Target: DNA topoisomerase 2-binding protein 1. Its sequence is: GPLGSEAQSEKEEAPKPLHKVVVCVSKKLSKKQSELNGIAASLGADYRWSFDETVTHFIYQGRPNDTNREYKSVKERGVHIVSEHWLLDCAQECKHLPESLYPHTYNPK

The parent is an antibody Fv with two chains, VH and VL: VH: QVQLVQSGAEVKKPGSSVKVSCKASGGTFNIPGASWVRQAPGQGLEWMGGITLYYGTTNYAQKFQGRVTITADESTSTAYMELSSLRSEDTAVYYCARLIIFLKVLSFWGQGTLVTVSS VL: DIQMTQSPSSLSASVGDRVTITCRASQSIDYNLNWYQQKPGKAPKLLIYAASYLQSGVPSRFSGSGSGTDFTLTISSLQPEDFATYYCQQGYSYPYTFGQGTKVEIK

The predicted pose of the binder on its target:
């Protein structure tokens, strides 16, 4: 994928693979929030520190049918719930990769 | 456009070592994952091992454990594969390939390096 | 190690034919199956990843399907540039392993 054209930033038309994506990293992953938000921003996404109606992608790690209250609330909204590995691979490839390949139950070996 | 450019062909004697380089050019890898795959004449593809720079971890196929060393230099965007104690059956084309780390797919390949081992 | 078995080992086909190549894993690999094309003297090229996702720049006549142990690569209408050897590869567990290859030749 294309990269930024100037030393000063990603302000130019380097392709923005996550344009129109708004991420929110689960509080369960609080130690990683700053890093993951930075990665999302580098790919053209916005981010939120707390889940709200503008979020399109919730970054989460957990079990199928998890009992976590945050997860259950977000699941009812019908937004993408993906593991952090989605963001990491998107950054490596500079591409919007399919969310379905990175379910929140994903566990790399 | 990113390219993986490998070092040139080599002719080696049995018992020696070879070190093949693989340089990413035309871009910057944020967190490169690299694998090495070889192909003996008329044969299929054989994964040898790989490295993930983000985690600094290596994995080797059992067959090559103890003979292969895979390293990377982030400052030059170059991965290396060194194979020691060469034998005639190590004659092959050696490819480097970029690994998409969590999908575990070899998304982009270098041009290959022929290593010939003969007495 | 997970053994990957391709079928057939070779086939002859004409331009315009529908070609199907199968790949079987010795154990379930979920969807962790990738397909590559290799032409003589060239490096392999990724076609399909995660069983069914088409790599950018690959023509839509290529498609993949399957999960678990049985996977299929289909070329809907073979073109002259498609005569090559095709390999499947599992990405489920180390060591990553490839099928033995399927050579597609001009009839």
């Amino acid at each position: 994928g294309p990269l930024g054209s100037e030393a000063q930033s990603e302000k130019e038309e380097a392709p923005k693979p996550l344009h129109k994506v708004v991420v929110c990293v689960s509080k369960k992953l609080s130690k990683k929030q700053s890093e993951l938000n930075g990665i999302a921003a580098s790919l053209g996404a916005d981010y939120r520190w707390s889940f709200d109606e503008t979020v399109t992608h919730f970054i989460y790690q957990g079990r199928p049918n998890d009992t976590n209250r945050e997860y259950k609330s977000v699941k009812e909204r019908g937004v993408h719930i993906v593991s952090e590995h989605w963001l990491l691979d998107c950054a490596q490839e500079c591409k919007h990769l399919p969310e379905s390949l990175y379910p929140h139950t994903y566990n790399p070996k | 456009q990113v390219q993986l450019v490998q070092s040139g062909a080599e002719v080696k004697k049995p018992g020696s070592s070879v070190k093949v380089s693989c340089k990413a050019s035309g871009g910057t890898f944020n967190i490169p994952g690299a694998s090495w795959v070889r192909q003996a004449p008329g044969q299929g593809l054989e994964w040898m091992g790989g490295i993930t720079l983000y985690y600094g971890t290596t994995n080797y196929a059992q067959k090559f454990q103890g003979r292969v060393t895979i390293t990377a230099d982030e400052s030059t965007s170059t991965a290396y594969m060194e194979l020691s104690s060469l034998r005639s059956e190590d004659t092959a084309v050696y490819y480097c390939a970029r690994l998409i780390i969590f999908l575990k797919v070899l998304s982009f390949w270098g041009q290959g390096t022929l290593v010939t081992v003969s007495s | 190690d997970i053994q990957m078995t391709q079928s057939p080992s070779s086939l002859s086909a004409s331009v315009g034919d529908r070609v199907t190549i199968t790949c079987r894993a010795s154990q379930s690999i979920d969807y962790n199956l990738n397909w590559y094309q290799q032409k003589p003297g060239k490096a392999p090229k990724l076609l399909i990843y995660a069983a069914s996702y088409l790599q950018s720049g690959v023509p839509s006549r290529f498609s993949g399907s399957g999960s678990g142990t049985d996977f299929t690569l289909t070329i809907s209408s073979l073109q002259p540039e498609d005569f090559a050897t095709y390999y499947c590869q599992q990405g489920y567990s180390y060591p990553y392993t490839f099928g033995q290859g399927t050579k597609v030749e001009i009839k």

Every structure and every binding effect described here is computed by a model, not measured in the laboratory. Residues are numbered sequentially along each chain as shown.

## VH K104R

**Problem:** Lys104 sits in CDR-H3 of VH, where it only grazes target residues Tyr106 and Lys109. Would K104R be considered an affinity-maturing change?

**Solution:** Yes, it is predicted to mature affinity, and the variant becomes the new parent. Arg104 still makes only light contact, now with target Pro108 as well as Tyr106 and Lys109. The positive charge is kept, so the gain may come from arginine's larger side chain, though such faint contacts explain it only loosely.

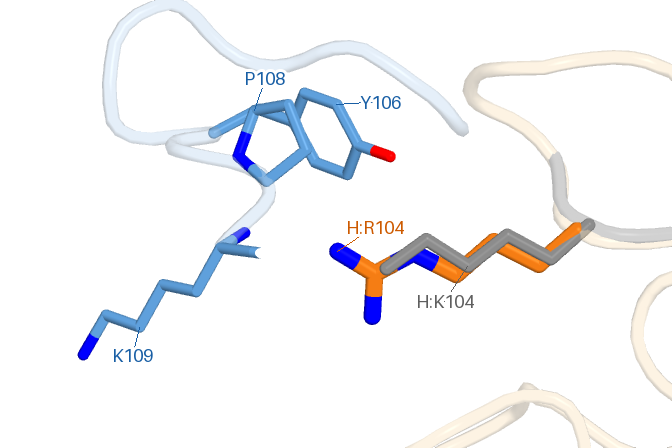
VH K104R, with the old side chain in gray, the new one in orange and target residues Tyr106, Pro108 and Lys109 in blue. Each close-up shows one of several predicted models, with close polar atoms joined by dashes; only those that persist from model to model count as bonds in the text.

## VH Y55F, L103F and S107G

**Problem:** Three VH substitutions arrive together. Tyr55, in CDR-H2, has no lasting target contact. Leu103, in CDR-H3, packs against target Leu101 and Tyr102, and its backbone hydrogen-bonds to target Asp89. Ser107, also in CDR-H3, lightly touches target Glu93. Can you tell me whether the trio improves or worsens binding to the target?

**Solution:** It worsens it, by a large predicted margin, so the parent stays. The model finds no dependable placement for the variant, leaving no new contacts to interpret. Phenylalanine is bulkier than leucine and may crowd position 103, but the trio can't be separated here.

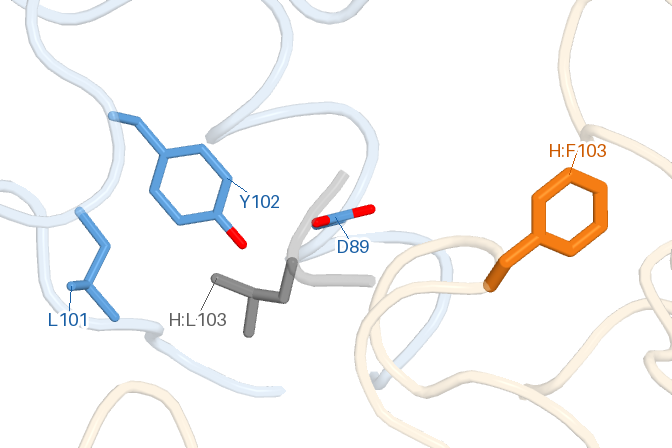
VH L103F laid onto the parent's pose, with target residues Asp89, Leu101 and Tyr102.

## VL G91I

**Problem:** Gly91 lies in CDR-L3 of VL and makes no lasting contact with the target. Assess whether G91I damages binding to the target.

**Solution:** It does; predicted binding suffers badly, and the parent is kept. Ile91 gains no target contact of its own. Meanwhile VL Tyr31 loses both its hydrogen bond to the backbone of target Leu101 and its packing against that residue. Isoleucine is far larger than glycine, so its bulk probably disturbs the binding surface indirectly.

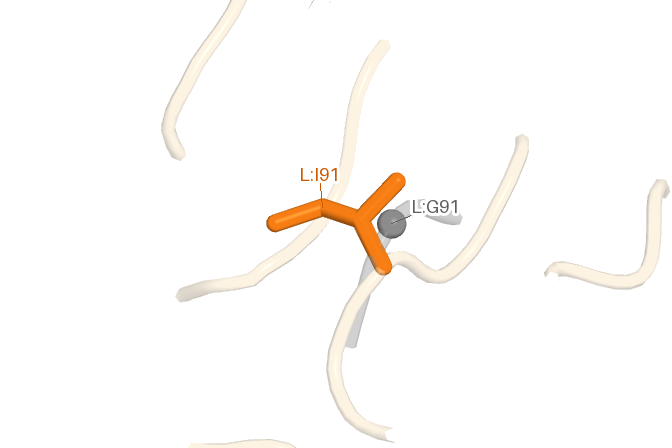
VL G91I, with no target residue close enough to be drawn.

## VH S107A

**Problem:** Ser107 of VH, near the end of CDR-H3, has only a slight contact with target Glu93. Would S107A be considered an affinity-maturing change?

**Solution:** No, it is predicted to erode affinity severely, and the parent stands. Ala107 has no lasting contact with the target. The substitution removes a small polar hydroxyl, which may matter beside a charged glutamate, yet a contact this light hardly accounts for so large a fall.

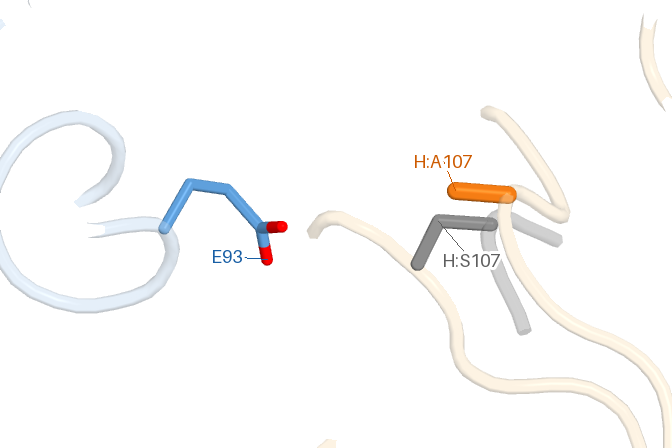
VH S107A beside target residue Glu93.

## VL Q55E

**Problem:** Gln55 of VL, in CDR-L2, just reaches target Lys95. Q55E replaces a neutral side chain with a negative one. Can you tell me whether it improves or worsens binding to the target?

**Solution:** Neither; it looks neutral in the prediction, and the parent is retained. Glu55 does form a modelled salt bridge with target Lys95, as opposite charges would suggest. Perhaps the pair is exposed to water, where a salt bridge often adds little.

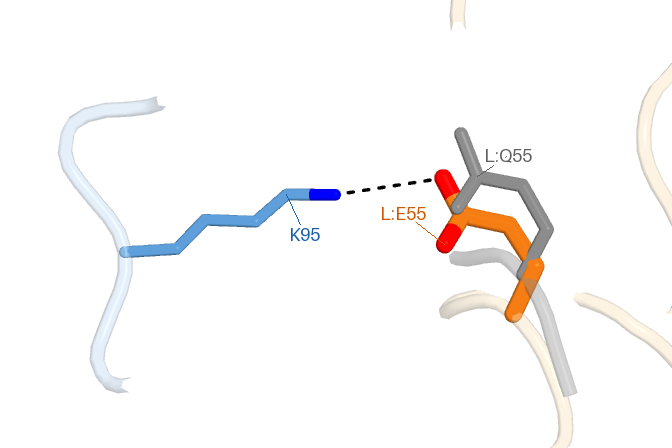
VL Q55E facing target residue Lys95.

## VH P32F and Y54T, with VL Y53F

**Problem:** Pro32, in CDR-H1 of VH, packs against target Gln92, while Tyr54, in CDR-H2, packs against target Leu88. In CDR-L2 of VL, Tyr53 packs against target Pro98 and Leu101 and hydrogen-bonds to target Ser100. Assess whether the three substitutions damage binding to the target.

**Solution:** They don't; predicted binding is stable, and the parent carries on. Phe32 still packs against Gln92, and Phe53 keeps Pro98 and Leu101 but, lacking a hydroxyl, loses the bond to Ser100. Thr54 no longer holds any lasting target contact. The retained packing may offset these losses, though the separate effects remain hidden.

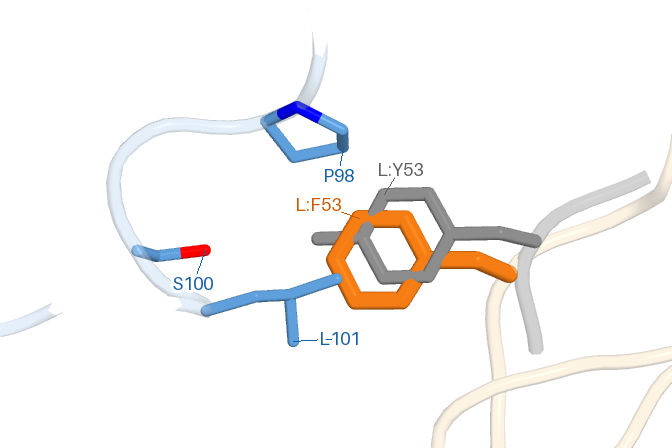
VL Y53F with target residues Pro98, Ser100 and Leu101.

## VH F102L

**Problem:** Phe102, in CDR-H3 of VH, packs against target His85, Leu88, Asp89, Tyr106 and Pro108. Its backbone also hydrogen-bonds to target Asp89 and Tyr106. Would F102L be considered an affinity-maturing change?

**Solution:** No, it is predicted to erode affinity heavily, and the parent remains. The model can't settle the variant into a trustworthy pose, so Leu102 has no contacts worth reading. Leucine is smaller than phenylalanine and has no aromatic ring, so it probably fills this crowded site less well.

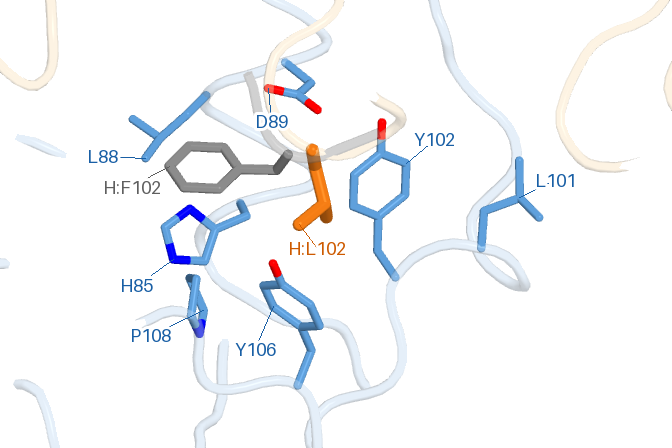
VH F102L with target residues His85, Leu88, Asp89, Leu101, Tyr102, Tyr106 and Pro108.

## VH P32I, I100T and F102M

**Problem:** This variant changes three VH positions. Pro32 packs against target Gln92, and Ile100, in CDR-H3, against target Asp89 and Glu93. Phe102 has the broad packing and two backbone hydrogen bonds described above. Can you tell me whether the trio improves or worsens binding to the target?

**Solution:** Neither; it looks neutral in the prediction, and the parent is unchanged. Ile32 packs against target Leu88 and Gln92 and adds a backbone hydrogen bond to Gln92; Thr100 keeps its predecessor's contacts. Met102 packs against target His85, Tyr102, Pro103 and Tyr106, with a backbone bond to Asp89. Elsewhere in VH, the Gly33 backbone bonds to target Gln92, Tyr54 to Glu84 and Tyr55 to His85, while the Leu103 backbone loses Asp89. These gains may balance the losses; methionine, long and flexible, seems tolerable at 102 in this company.

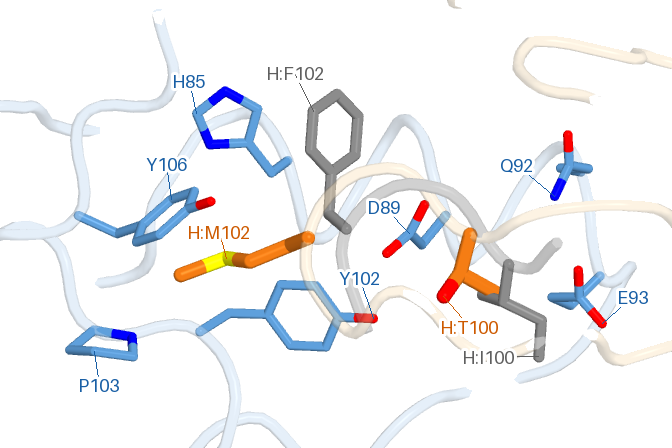
VH I100T and F102M with target residues His85, Asp89, Gln92, Glu93, Tyr102, Pro103 and Tyr106.

## VH F102L and R104F, with VL Y49P

**Problem:** F102L returns alongside two other substitutions. Arg104, carried by the parent, lightly touches target Tyr106, Pro108 and Lys109. Tyr49, a VL framework residue, packs against target Leu101. Assess whether the combination damages binding to the target.

**Solution:** It does; predicted binding suffers greatly, and the parent holds. Once more no reliable pose emerges, so none of the new side chains can be assigned contacts. F102L was costly by itself and may account for much of the fall, but what the other two add can't be told.

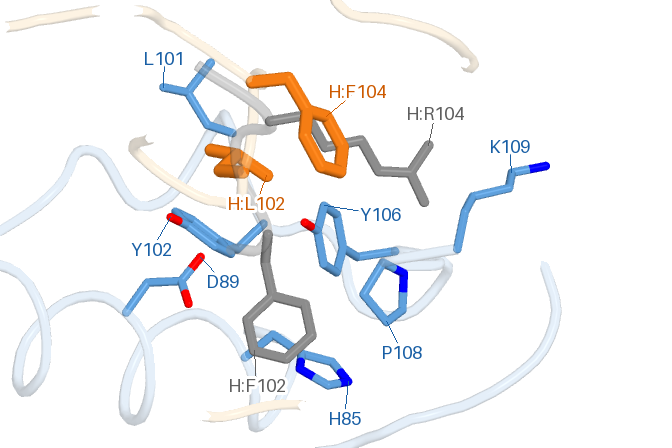
VH F102L and R104F with target residues His85, Asp89, Leu101, Tyr102, Tyr106, Pro108 and Lys109.

## VH S107L

**Problem:** Ser107 of VH comes up again, still with its slight touch on target Glu93. Would S107L, a larger and greasier replacement, be considered an affinity-maturing change?

**Solution:** No, it is predicted to erode affinity sharply, and the parent survives. Leu107 keeps a light touch on Glu93, but the whole pose shifts and VH Phe102 stops packing against target Tyr106. Like alanine, leucine lacks serine's hydroxyl, so a small polar group may be what this position needs.

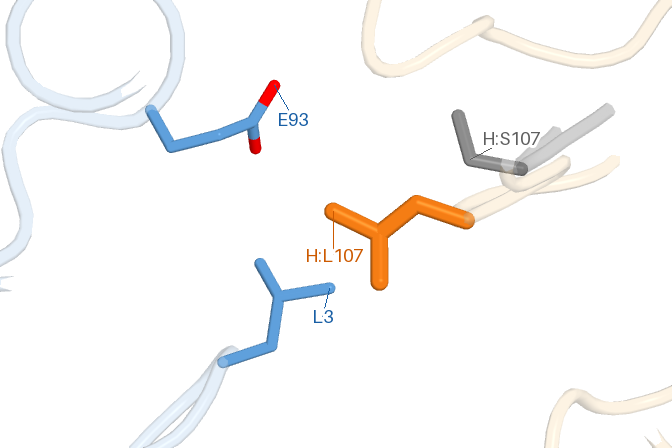
VH S107L with target residues Leu3 and Glu93.

## VH Y55L and L106A, with VL Q55E

**Problem:** Neither VH Tyr55, in CDR-H2, nor VH Leu106, in CDR-H3, has a lasting target contact. VL Gln55 lightly touches target Lys95, and its change to glutamate looked neutral alone. Can you tell me whether the combination improves or worsens binding to the target?

**Solution:** It improves it, according to the prediction, and all three substitutions pass into the new parent. The contacts don't explain why: none of the new residues holds a lasting target contact in this model, and the backbone of VH Leu99 loses its hydrogen bond to target Gln92. The gain belongs to the set, not to any one member.

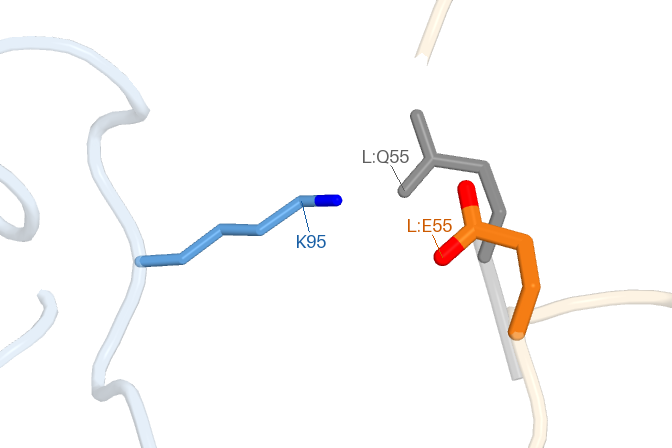
VL Q55E, as part of this combination, with target residue Lys95.

## VL S93E

**Problem:** Ser93, in CDR-L3 of VL, makes no lasting contact, although target Lys109 lies nearby. Assess whether S93E damages binding to the target.

**Solution:** It doesn't; predicted binding is stable, and the parent is kept. Glu93 of VL brings a negative charge towards a positive lysine but forms no lasting contact with it, which fits the lack of effect.

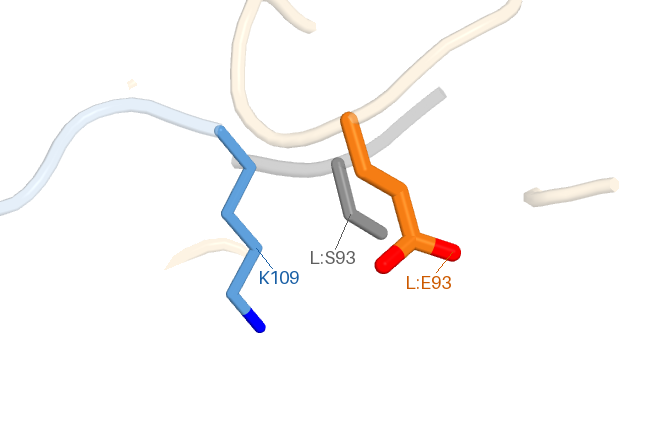
VL S93E near target residue Lys109.

## VH G33A

**Problem:** Gly33, in CDR-H1 of VH, has no lasting target contact in the parent. Would G33A, which adds a single methyl group, be considered an affinity-maturing change?

**Solution:** Yes, it is predicted to mature affinity, and the variant becomes the parent. Ala33 doesn't hold the target either, so direct contact can't explain the gain. Alanine is less flexible than glycine, and a steadier loop is one possible reason.

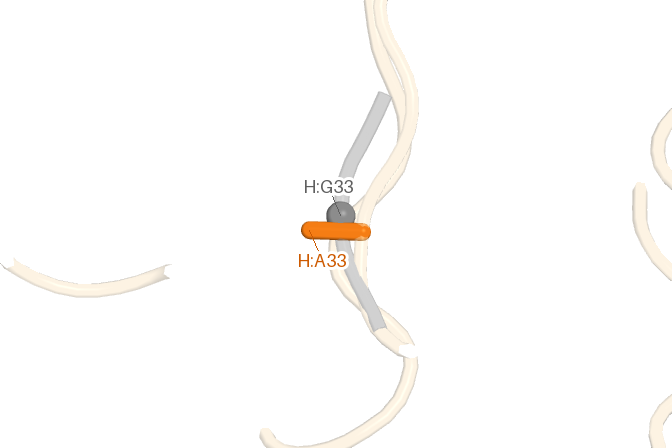
VH G33A, with no target residue close enough to be drawn.

## VH R98Y and I101L, with VL Y49V

**Problem:** Arg98, in CDR-H3 of VH, forms a salt bridge with target Glu93 and hydrogen-bonds to the backbone of target Gln92. Ile101 packs against Gln92, and its backbone bonds to target Asp89. VL Tyr49 packs against target Leu101. Can you tell me whether changing all three improves or worsens binding to the target?

**Solution:** It worsens it, with a large predicted loss, and the parent stays in place. No dependable pose is found for the variant. Tyrosine can't replace arginine's positive charge opposite Glu93, a likely contributor, but the three effects aren't separated.

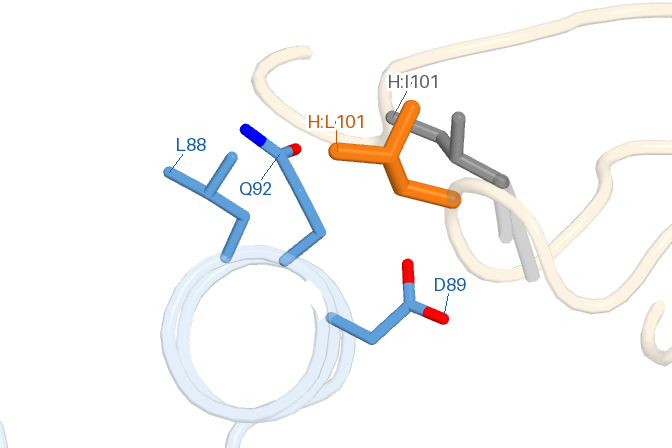
VH I101L laid onto the parent's pose, with target residues Leu88, Asp89 and Gln92.

## VH I100R, with VL Y31L and Y53W

**Problem:** VH Ile100 packs against target Asp89 and Glu93. VL Tyr31 packs against target Leu101 and hydrogen-bonds to its backbone; VL Tyr53 packs against target Pro98 and Leu101 and bonds to Ser100. Assess whether the three substitutions damage binding to the target.

**Solution:** They do; predicted binding suffers heavily, and the parent is final. Arg100 gains a salt bridge with Glu93 and packs against it and Leu97, but sits near the like-charged Lys95. VH Ser107 also gains a hydrogen bond to Glu93. Leu31 loses all lasting target contact, and Trp53 keeps its packing but not the bond to Ser100. The lost tyrosine contacts may outweigh the new charge pairing.

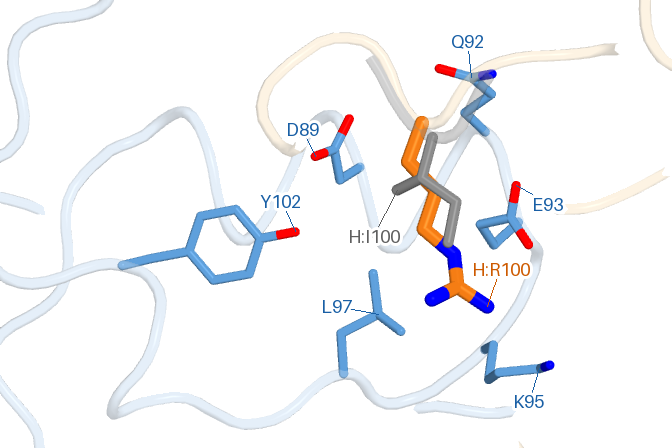
VH I100R with target residues Asp89, Gln92, Glu93, Lys95, Leu97 and Tyr102.

## The final design

The best design carries G33A, Y55L, K104R and L106A in VH and Q55E in VL, and is predicted to bind far better than the starting antibody: VH: QVQLVQSGAEVKKPGSSVKVSCKASGGTFNIPAASWVRQAPGQGLEWMGGITLYLGTTNYAQKFQGRVTITADESTSTAYMELSSLRSEDTAVYYCARLIIFLRVASFWGQGTLVTVSS VL: DIQMTQSPSSLSASVGDRVTITCRASQSIDYNLNWYQQKPGKAPKLLIYAASYLESGVPSRFSGSGSGTDFTLTISSLQPEDFATYYCQQGYSYPYTFGQGTKVEIK

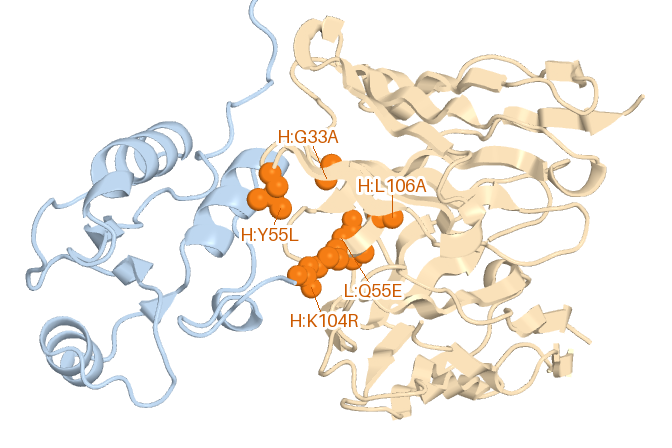
The whole final complex, with the target in pale blue, the binder in pale orange and the side chains that differ from the start as orange spheres.

## What this target wants from a binder

The predictions favor a CDR-H3 that offers both grease and charge. At VH 102 they favor phenylalanine, which packs among target His85, Leu88, Tyr106 and Pro108; leucine fails there alone, while methionine holds level only alongside other changes. Arg98 suits target Glu93, though its replacement was tried only in company. Ser107 looks worth keeping: alanine and leucine each fail alone, and glycine falls within a losing trio. Arginine at 104 is favored over lysine.

On VL, tyrosines at 31, 49 and 53 cover target Leu101, with Tyr53 also reaching Pro98 and Ser100. Phenylalanine at 53 is tolerated in one combination, so that hydroxyl may be dispensable. Glu55 pairs with target Lys95 in the final model, but is neutral alone.

The predictions advise against bulk at VL Gly91 and a shorter side chain at VH Phe102. They also show that residues without direct contact can matter, as G33A does, for reasons the contacts leave open.